The target was the attachment protein from an unclassified Caulobacter, possibly a single domain of it.

Target sequence (residues cited without a prefix): MRQDERTLVVTADGVQARVFEEARRGGHLIEHTDWLEDLHSKSGHDSAVRGTHGRHGESGADKAEAAFLGKLCDRLDALMTAESFDALILIAPPRALGVLREKMAKGLHQRLALDEAHDRVDATAEALTKIIRDLRQAKA

Starting antibody Fv (heavy chain H: and light chain L:, each numbered sequentially): VH: QVQLQESGPGLVAPSQSLSITCTVSGFSLTGYSVNWVRQPPGKGLEWLGMIYVDGRTNYNSALKSRLSISKDNSKSQVFLKMNSLHTDDTARYYCARSSSLAMKYWGQGTTLTVSS VL: DIVLTQSPASLSASVGETVTITCRASGNLKNLLAWYQQKQGKSPQLLVYYATTLADGVPSRFSGSGSGTQYSLKINSLQPEDFGSYYCQHLFASSKTFGGGTKLEIK

Backbone model:
Amino acid sequence: MRQDERTLVVTADGVQARVFEEARRGGHLIEHTDWLEDLHSKSGHDSAVRGTHGRHGESGADKAEAAFLGKLCDRLDALMTAESFDALILIAPPRALGVLREKMAKGLHQRLALDEAHDRVDATAEALTKIIRDLRQAKA
Amino acid sequence: QVQLQESGPGLVAPSQSLSITCTVSGFSLTGYSVNWVRQPPGKGLEWLGMIYVDGRTNYNSALKSRLSISKDNSKSQVFLKMNSLHTDDTARYYCARSSSLAMKYWGQGTTLTVSS
Amino acid sequence: DIVLTQSPASLSASVGETVTITCRASGNLKNLLAWYQQKQGKSPQLLVYYATTLADGVPSRFSGSGSGTQYSLKINSLQPEDFGSYYCQHLFASSKTFGGGTKLEIK
Repeated sequence: MRQDERTLVVTADGVQARVFEEARRGGHLIEHTDWLEDLHSKSGHDSAVRGTHGRHGESGADKAEAAFLGKLCDRLDALMTAESFDALILIAPPRALGVLREKMAKGLHQRLALDEAHDRVDATAEALTKIIRDLRQAKA
Repeated sequence: QVQLQESGPGLVAPSQSLSITCTVSGFSLTGYSVNWVRQPPGKGLEWLGMIYVDGRTNYNSALKSRLSISKDNSKSQVFLKMNSLHTDDTARYYCARSSSLAMKYWGQGTTLTVSS
Repeated sequence: DIVLTQSPASLSASVGETVTITCRASGNLKNLLAWYQQKQGKSPQLLVYYATTLADGVPSRFSGSGSGTQYSLKINSLQPEDFGSYYCQHLFASSKTFGGGTKLEIK
């Protein structure tokens, strides 16, 4: 692990995500709201009633979550290239993390340095900096 | 509603300096980066530079020595400054909000004429 | 710095025709390329980003394709509102260079 490693740090759940830049390992995080532009738009949900609505009562919400998380994976793959990131950290609740790992392209998955099955979408950049330091120390 | 509005001096003499202001509304400069682009009359688009949410800047390498981009987050303003103006700097100047993948929202632009 | 060569510089076509505009890069852009439409007297409007992703609200008759150093914008079944100028832009690395543009005129 090099000090100059640039890491894309992501917090997500089934409906929202936030992305942060770690410009060098152990450095402070900078949130980039603009990198997720249009990710939460209605065109990504296609919220029209699906023909499978009503199966098990919650299949519509599950499909919307899976669609959102799929779009998130595509965006993360693009951002890794566009902003020259070396590594990815994912923090999401267990179910969302499982969907993200299932939907990741191979190249994105190969750059996944660390994940945590936890809902931290409301965490500040300062709090995430400490959380990541603790996670890295625990894996060391 | 996302809006960007450019304002500038309109007419400037050669060798002088330009200052153009981009005033934004409907979003915060703490969350979105802004680019500057110009277009000479009858010609194509030329990217000038950008400012990231944290204040880092990138510039067109051919113009870098003459350009400075800054912002005031509390005033919702981004500033383009250019020194040592030439008549070739006559153009319409745009600011645009971008992601790292595209420039989606544009101002209507402001015209700068550099003439004796 | 990566150079974009956009062709053709101008194009005349009739309503209902299909046209293709190309953008060639001097280096691999890794799909970090966008397409814009600019109507006379107006600001540019985003059509396509990441080489192939259609921006929200853009008609499906527009499509982007390509990879590496070769990219294309295709407009199927031209409409009267499609005439204007088109620009590609790379967003690879720190420089965000535009192509030279293509004027699309009614024949």

All structures, and every verdict on whether binding rose, fell or held, were computed rather than measured.

The first variant combined H:Y105R, L:L32E and L:Y49F. In CDR-L1, L:L32 had rested against helix residues T81 and A82, while H:Y105 grazed E37 and framework residue L:Y49 grazed R75. In short, predicted binding was much worse. L:E32 lay against A78 and A82, L:F49 met D38, and H:R105 found no lasting partner. A carboxylate beside two alanines may have been costly to desolvate, though any of the mutations could have contributed.

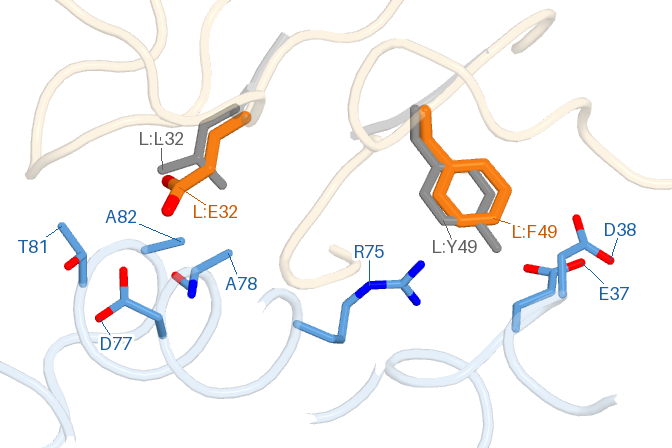
L:L32E and L:Y49F near target D38, R75, A78 and A82, with the old binder laid onto the new pose (old side chains gray, new ones orange, target residues blue). Here and below, any dashes link polar atoms that lie close in one sampled model; some don't hold up in repeat predictions, and the text doesn't count them.

Next came H:G31D in CDR-H1 and H:S98D in CDR-H3. H:G31 had formed a backbone-to-backbone hydrogen bond with D34, and H:S98 had brushed D34 and E37. The model expected binding to rise, and this variant became the incumbent. H:D31 kept the bond, and L:A93 gained a backbone bond to A82. H:D98 sat near the like-charged D34, so the mutated residues' own contacts did not explain the gain.

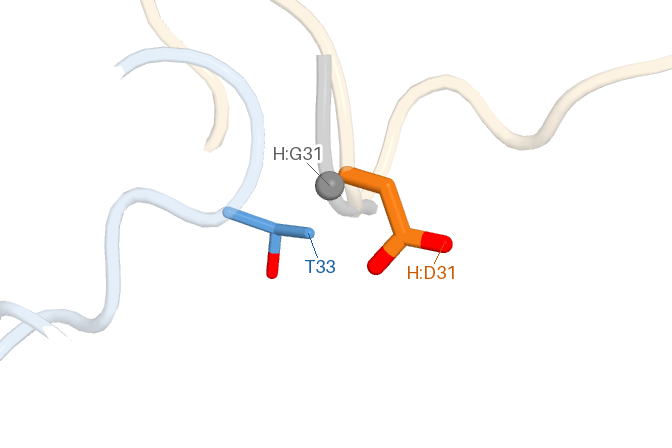
H:G31D beside target T33.

H:S100Q and L:L32W enlarged a CDR-H3 serine that just reached W35 and the leucine covering A78, T81 and A82. The substitutions sharply reduced predicted affinity. No reliable pose emerged, so there were no new contacts to interpret. One or both larger side chains may have lacked room against the target's helices.

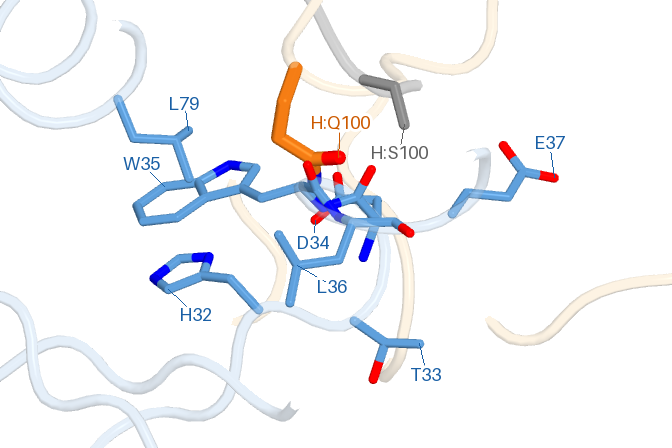
H:S100Q near target D34, W35 and L79, with the variant laid onto the earlier design's pose.

H:D54S altered a CDR-H2 contact with I30, and L:L91W replaced a CDR-L3 leucine that skimmed A82. With both in the sequence, predicted affinity was about unchanged, and the incumbent stayed. H:S54 still met I30, while L:W91 packed against W35, A82 and E83 and hydrogen-bonded to E83. However, the H:D31 backbone bond and light-chain contacts with A78 and T81 disappeared, perhaps cancelling what the indole added.

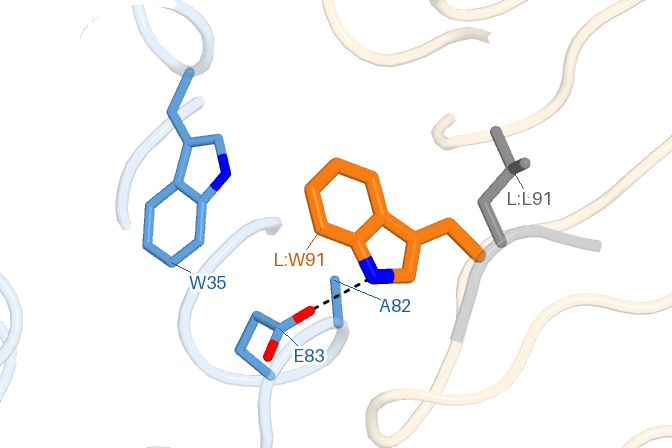
L:L91W with target W35, A82 and E83.

L:K30R and L:L32S changed the lysine lying on T81 and the leucine spanning A78, T81 and A82. In a word, the prediction was neutral. L:R30 stayed on T81 but approached the like-charged R111, and L:S32 made only glancing contact. H:S99 and H:S100 picked up contacts with E37, W35 and E83, which may have compensated. Neither mutation was kept.

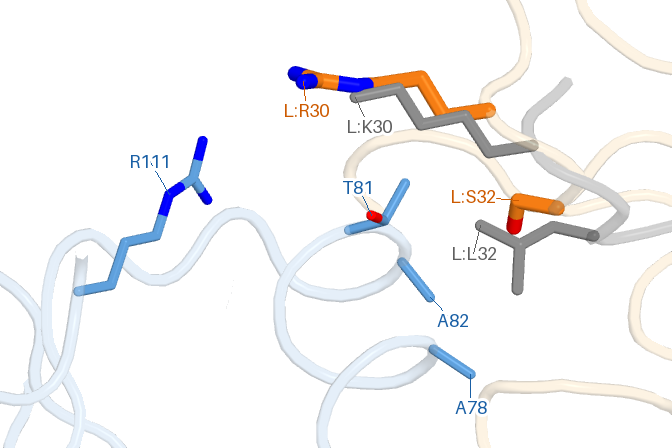
L:L32S and L:K30R with target A78, T81, A82 and R111.

H:R97Y, at a CDR-H3 salt bridge to E37, was paired with L:L32V, again at the leucine over A78, T81 and A82. The model expected binding to hold, leaving the incumbent in place. The pose shifted, with H:Y97 only brushing D34 and L:V32 retaining just A78. H:D31 and H:S33 lost their hydrogen bonds to D34, but H:Y32 formed one, so the rearrangement seemed to trade one set of contacts for another.

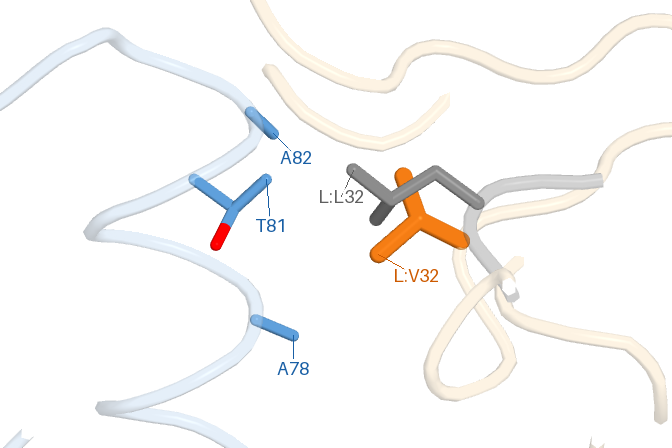
L:L32V with target A78, T81 and A82.

The following variant carried H:R56V, L:F92W and L:A93V. In CDR-H2, H:R56 had formed a salt bridge with strand residue E21, near R6. In CDR-L3, L:F92 had grazed T81 and A82, while L:A93 bonded to the A82 backbone and lay against E83. The substitutions greatly reduced predicted affinity, and the model could not place the antibody with confidence. Losing the bridge and crowding the A82 backbone with a branched valine were both plausible causes.

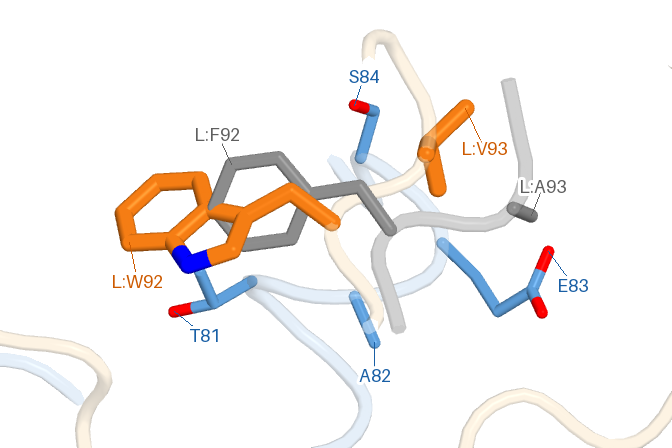
L:A93V and L:F92W with target T81, A82, E83 and S84.

H:L101I was tested alone, at a CDR-H3 leucine that leaned on R75. Once isoleucine was in the sequence, predicted affinity was higher, and the variant became the incumbent. H:I101 still leaned on R75, but H:S99 now packed against E37, and H:S100 met W35 and hydrogen-bonded to E83. Isoleucine branches closer to the backbone than leucine, which may have settled the loop while preserving its nonpolar contact.

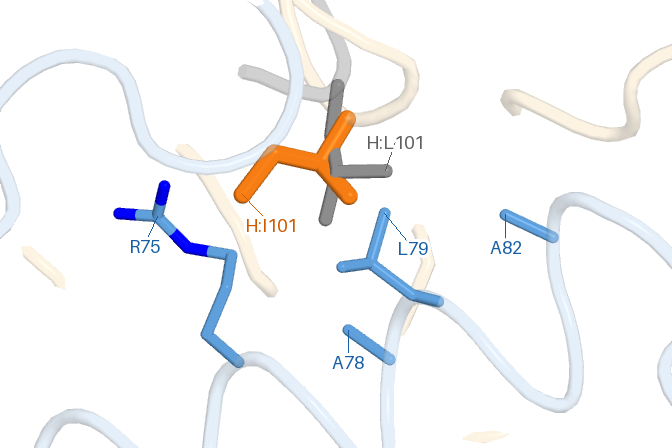
H:L101I with target R75, A78, L79 and A82.

H:V53N, H:S100A and L:L29I came next. H:V53 in CDR-H2 had lightly touched I30, E31, H32 and D34, H:S100 had engaged W35 and E83, and L:L29 had no regular partner. Summed up in a word, predicted binding was worse. H:N53 bonded to the E31 backbone, H:A100 kept only W35, and L:I29 remained out of contact. H:S99 and H:K104 also lost interactions with E37, so the new bond may not have repaid the losses along CDR-H3.

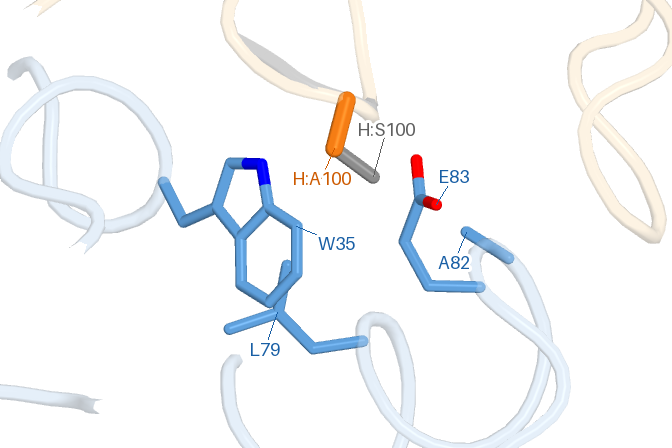
H:S100A with target W35, L79, A82 and E83.

H:R97L and L:F92V revisited the arginine paired with E37 and the phenylalanine grazing T81 and A82. For this pair, the model expected binding to hold, and neither was adopted. H:L97 made no stable contact, L:V92 remained peripheral, and H:Y32 hydrogen-bonded to E37 instead. Having now been removed twice without a clear penalty, the H:R97 bridge appeared replaceable.

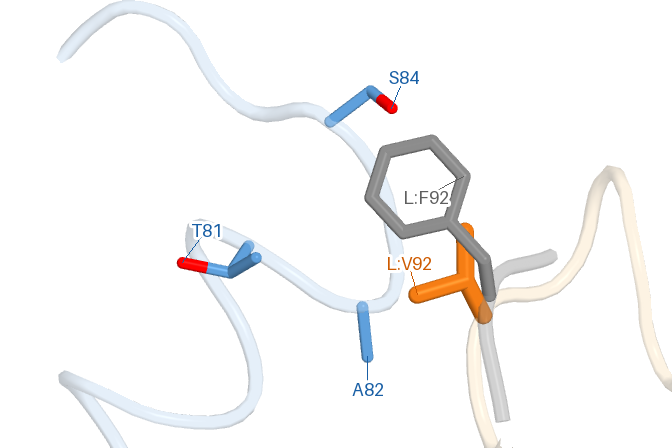
L:F92V with target T81, A82 and S84.

H:D31Y and H:S99I replaced the aspartate whose backbone bonded to D34 and the serine that packed against and hydrogen-bonded to E37. These substitutions reduced predicted affinity. H:Y31 preserved the backbone bond and added T33, whereas H:I99 lay against D34 instead of E37. The H:Y52 contact with E83 and an L:Y50 bond to D77 were lost too. Swapping a hydroxyl for hydrocarbon among acidic residues was a likely, though unisolated, cause.

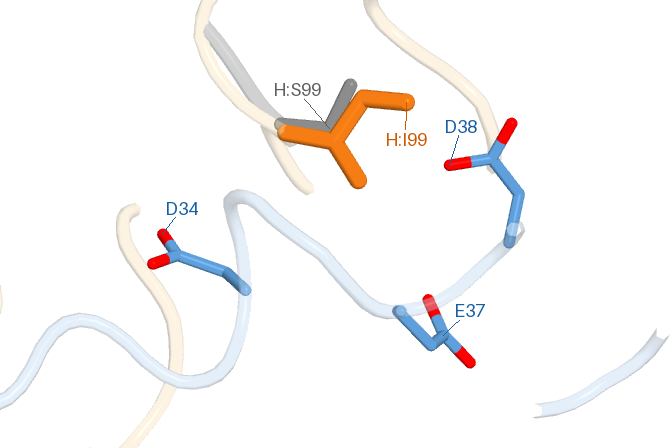
H:S99I with target D34, E37 and D38.

Another variant joined H:S100A, H:K104H and L:F92P. H:S100 had contacted W35 and hydrogen-bonded to E83, H:K104 in CDR-H3 had lain along E37 and formed a salt bridge with D38, and L:F92 had skimmed T81 and A82. With all three in place, predicted affinity was higher, giving a new incumbent. H:A100 kept W35, H:H104 stayed on E37 and hydrogen-bonded to D38, and L:P92 only brushed A82. The contacts did not account for the gain, although proline may have stiffened CDR-L3. H:S100A had also appeared in a losing variant, so it could not simply be credited.

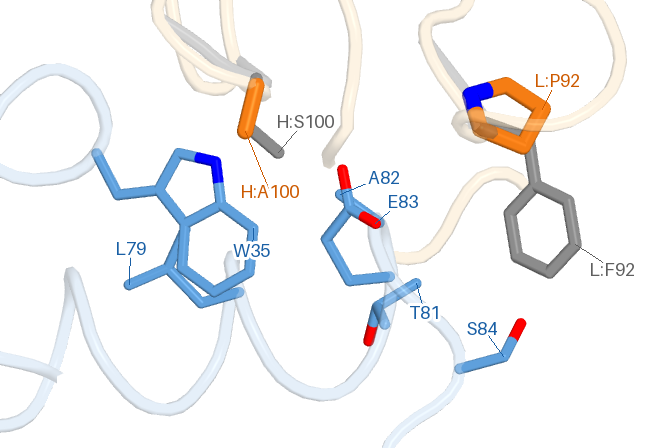
H:S100A and L:F92P with target W35, T81, A82 and E83.

H:Y105W and L:P92V changed residues that lightly touched E37 and A82, respectively. The predicted effect was, in a word, neutral, and the incumbent remained. H:W105 still only grazed E37. L:V92 packed against T81, while L:A93 and L:S94 gained bonds to the backbone of T81 and A82. Those bonds may have offset any lost rigidity, and proline was evidently not required.

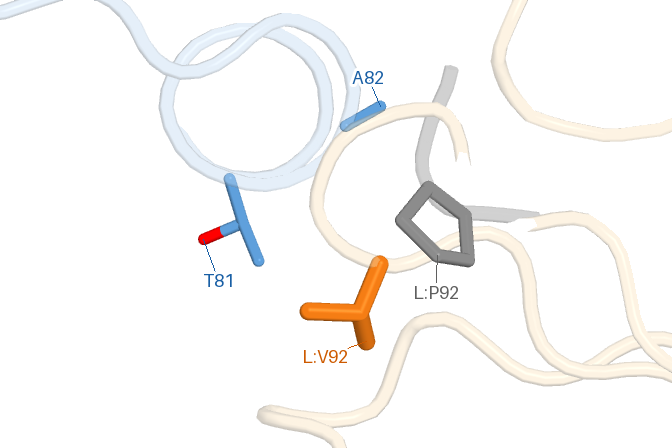
L:P92V with target T81 and A82.

H:D31K and H:Y32M altered neighbors in CDR-H1, one bonded to D34 through its backbone and the other resting against it. The model expected binding to hold, so neither was carried forward. H:K31 and H:M32 reproduced both contacts. Tolerance of the charge reversal suggested that H:31 worked mainly through its backbone.

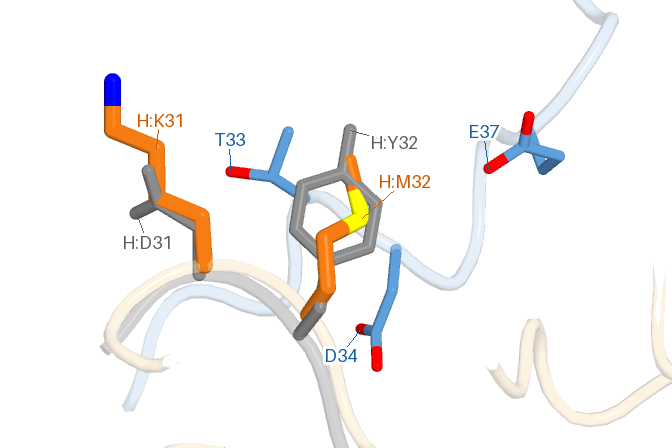
H:Y32M and H:D31K with target T33, D34 and E37.

H:R56Q, H:Y105F and L:Y50I replaced the arginine bridging to E21, the tyrosine grazing E37, and a CDR-L2 tyrosine lying across D74 and A78. The substitutions reduced predicted affinity. H:Q56 had no steady partner, H:F105 remained marginal, and L:I50 lay on R75 and A78. Heavy-chain interactions with I30, D34 and D38 also dropped away. Both variants lacking H:R56 had fared worse, pointing to its salt bridge, although each carried other mutations.

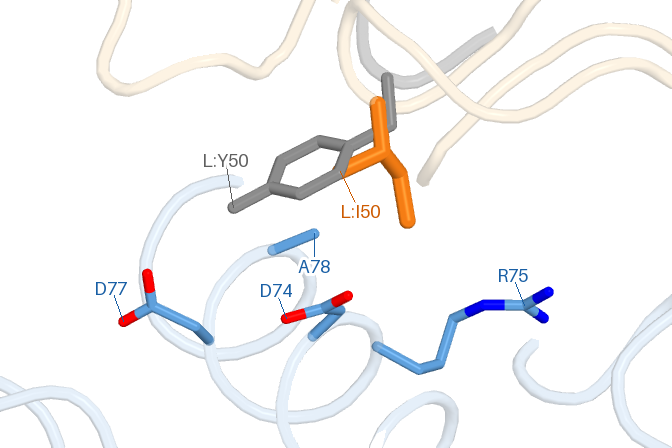
L:Y50I with target D74, R75, D77 and A78.

The best design overall therefore carried H:G31D, H:S98D, H:S100A, H:L101I, H:K104H and L:F92P. Its modelled interface was confident, and it was predicted to bind far better than the starting antibody.

Final sequence: VH: QVQLQESGPGLVAPSQSLSITCTVSGFSLTDYSVNWVRQPPGKGLEWLGMIYVDGRTNYNSALKSRLSISKDNSKSQVFLKMNSLHTDDTARYYCARDSAIAMHYWGQGTTLTVSS VL: DIVLTQSPASLSASVGETVTITCRASGNLKNLLAWYQQKQGKSPQLLVYYATTLADGVPSRFSGSGSGTQYSLKINSLQPEDFGSYYCQHLPASSKTFGGGTKLEIK

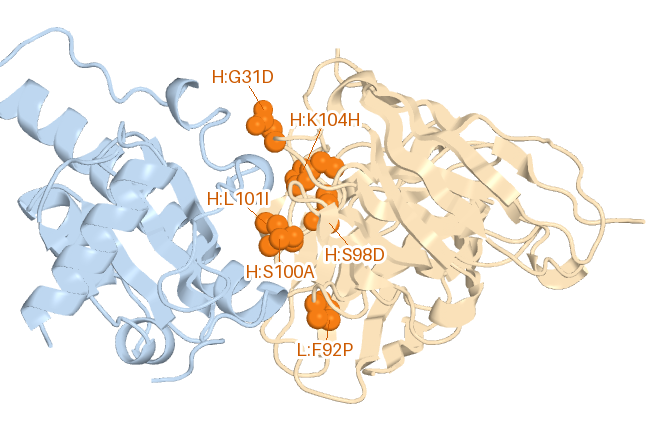
The final complex, with the target pale blue, the binder pale orange and side chains that differ from the start shown as orange spheres.

The predictions favored a binder that met the acidic stretch from D34 to D38 with hydrogen bonds and the R75 to A82 helix face with modest nonpolar side chains. D34 was held by the H:31 backbone and by H:S33, while E37 and D38 suited polar partners such as H:S99 and H:H104. H:100 needed no more than alanine or serine against W35. Isoleucine at H:101, over R75 and A78, was the only gain traced to a single mutation. Leucine covered T81 and A82 from L:32, where smaller residues were tolerated, and L:A93 bonded to the A82 backbone. Arginine at H:56, facing E21, and tyrosine at L:50, on D74 and A78, appeared worth keeping, whereas H:97 and the side chains of H:31 and H:32 allowed more freedom.

The changes to avoid, each inferred from variants with several mutations, were glutamate or tryptophan at L:32, glutamine at H:100, isoleucine at H:99, added bulk across L:92 and L:93, and loss of the H:56 arginine. Extra contacts alone did not reliably improve predicted binding, since they often came with losses elsewhere.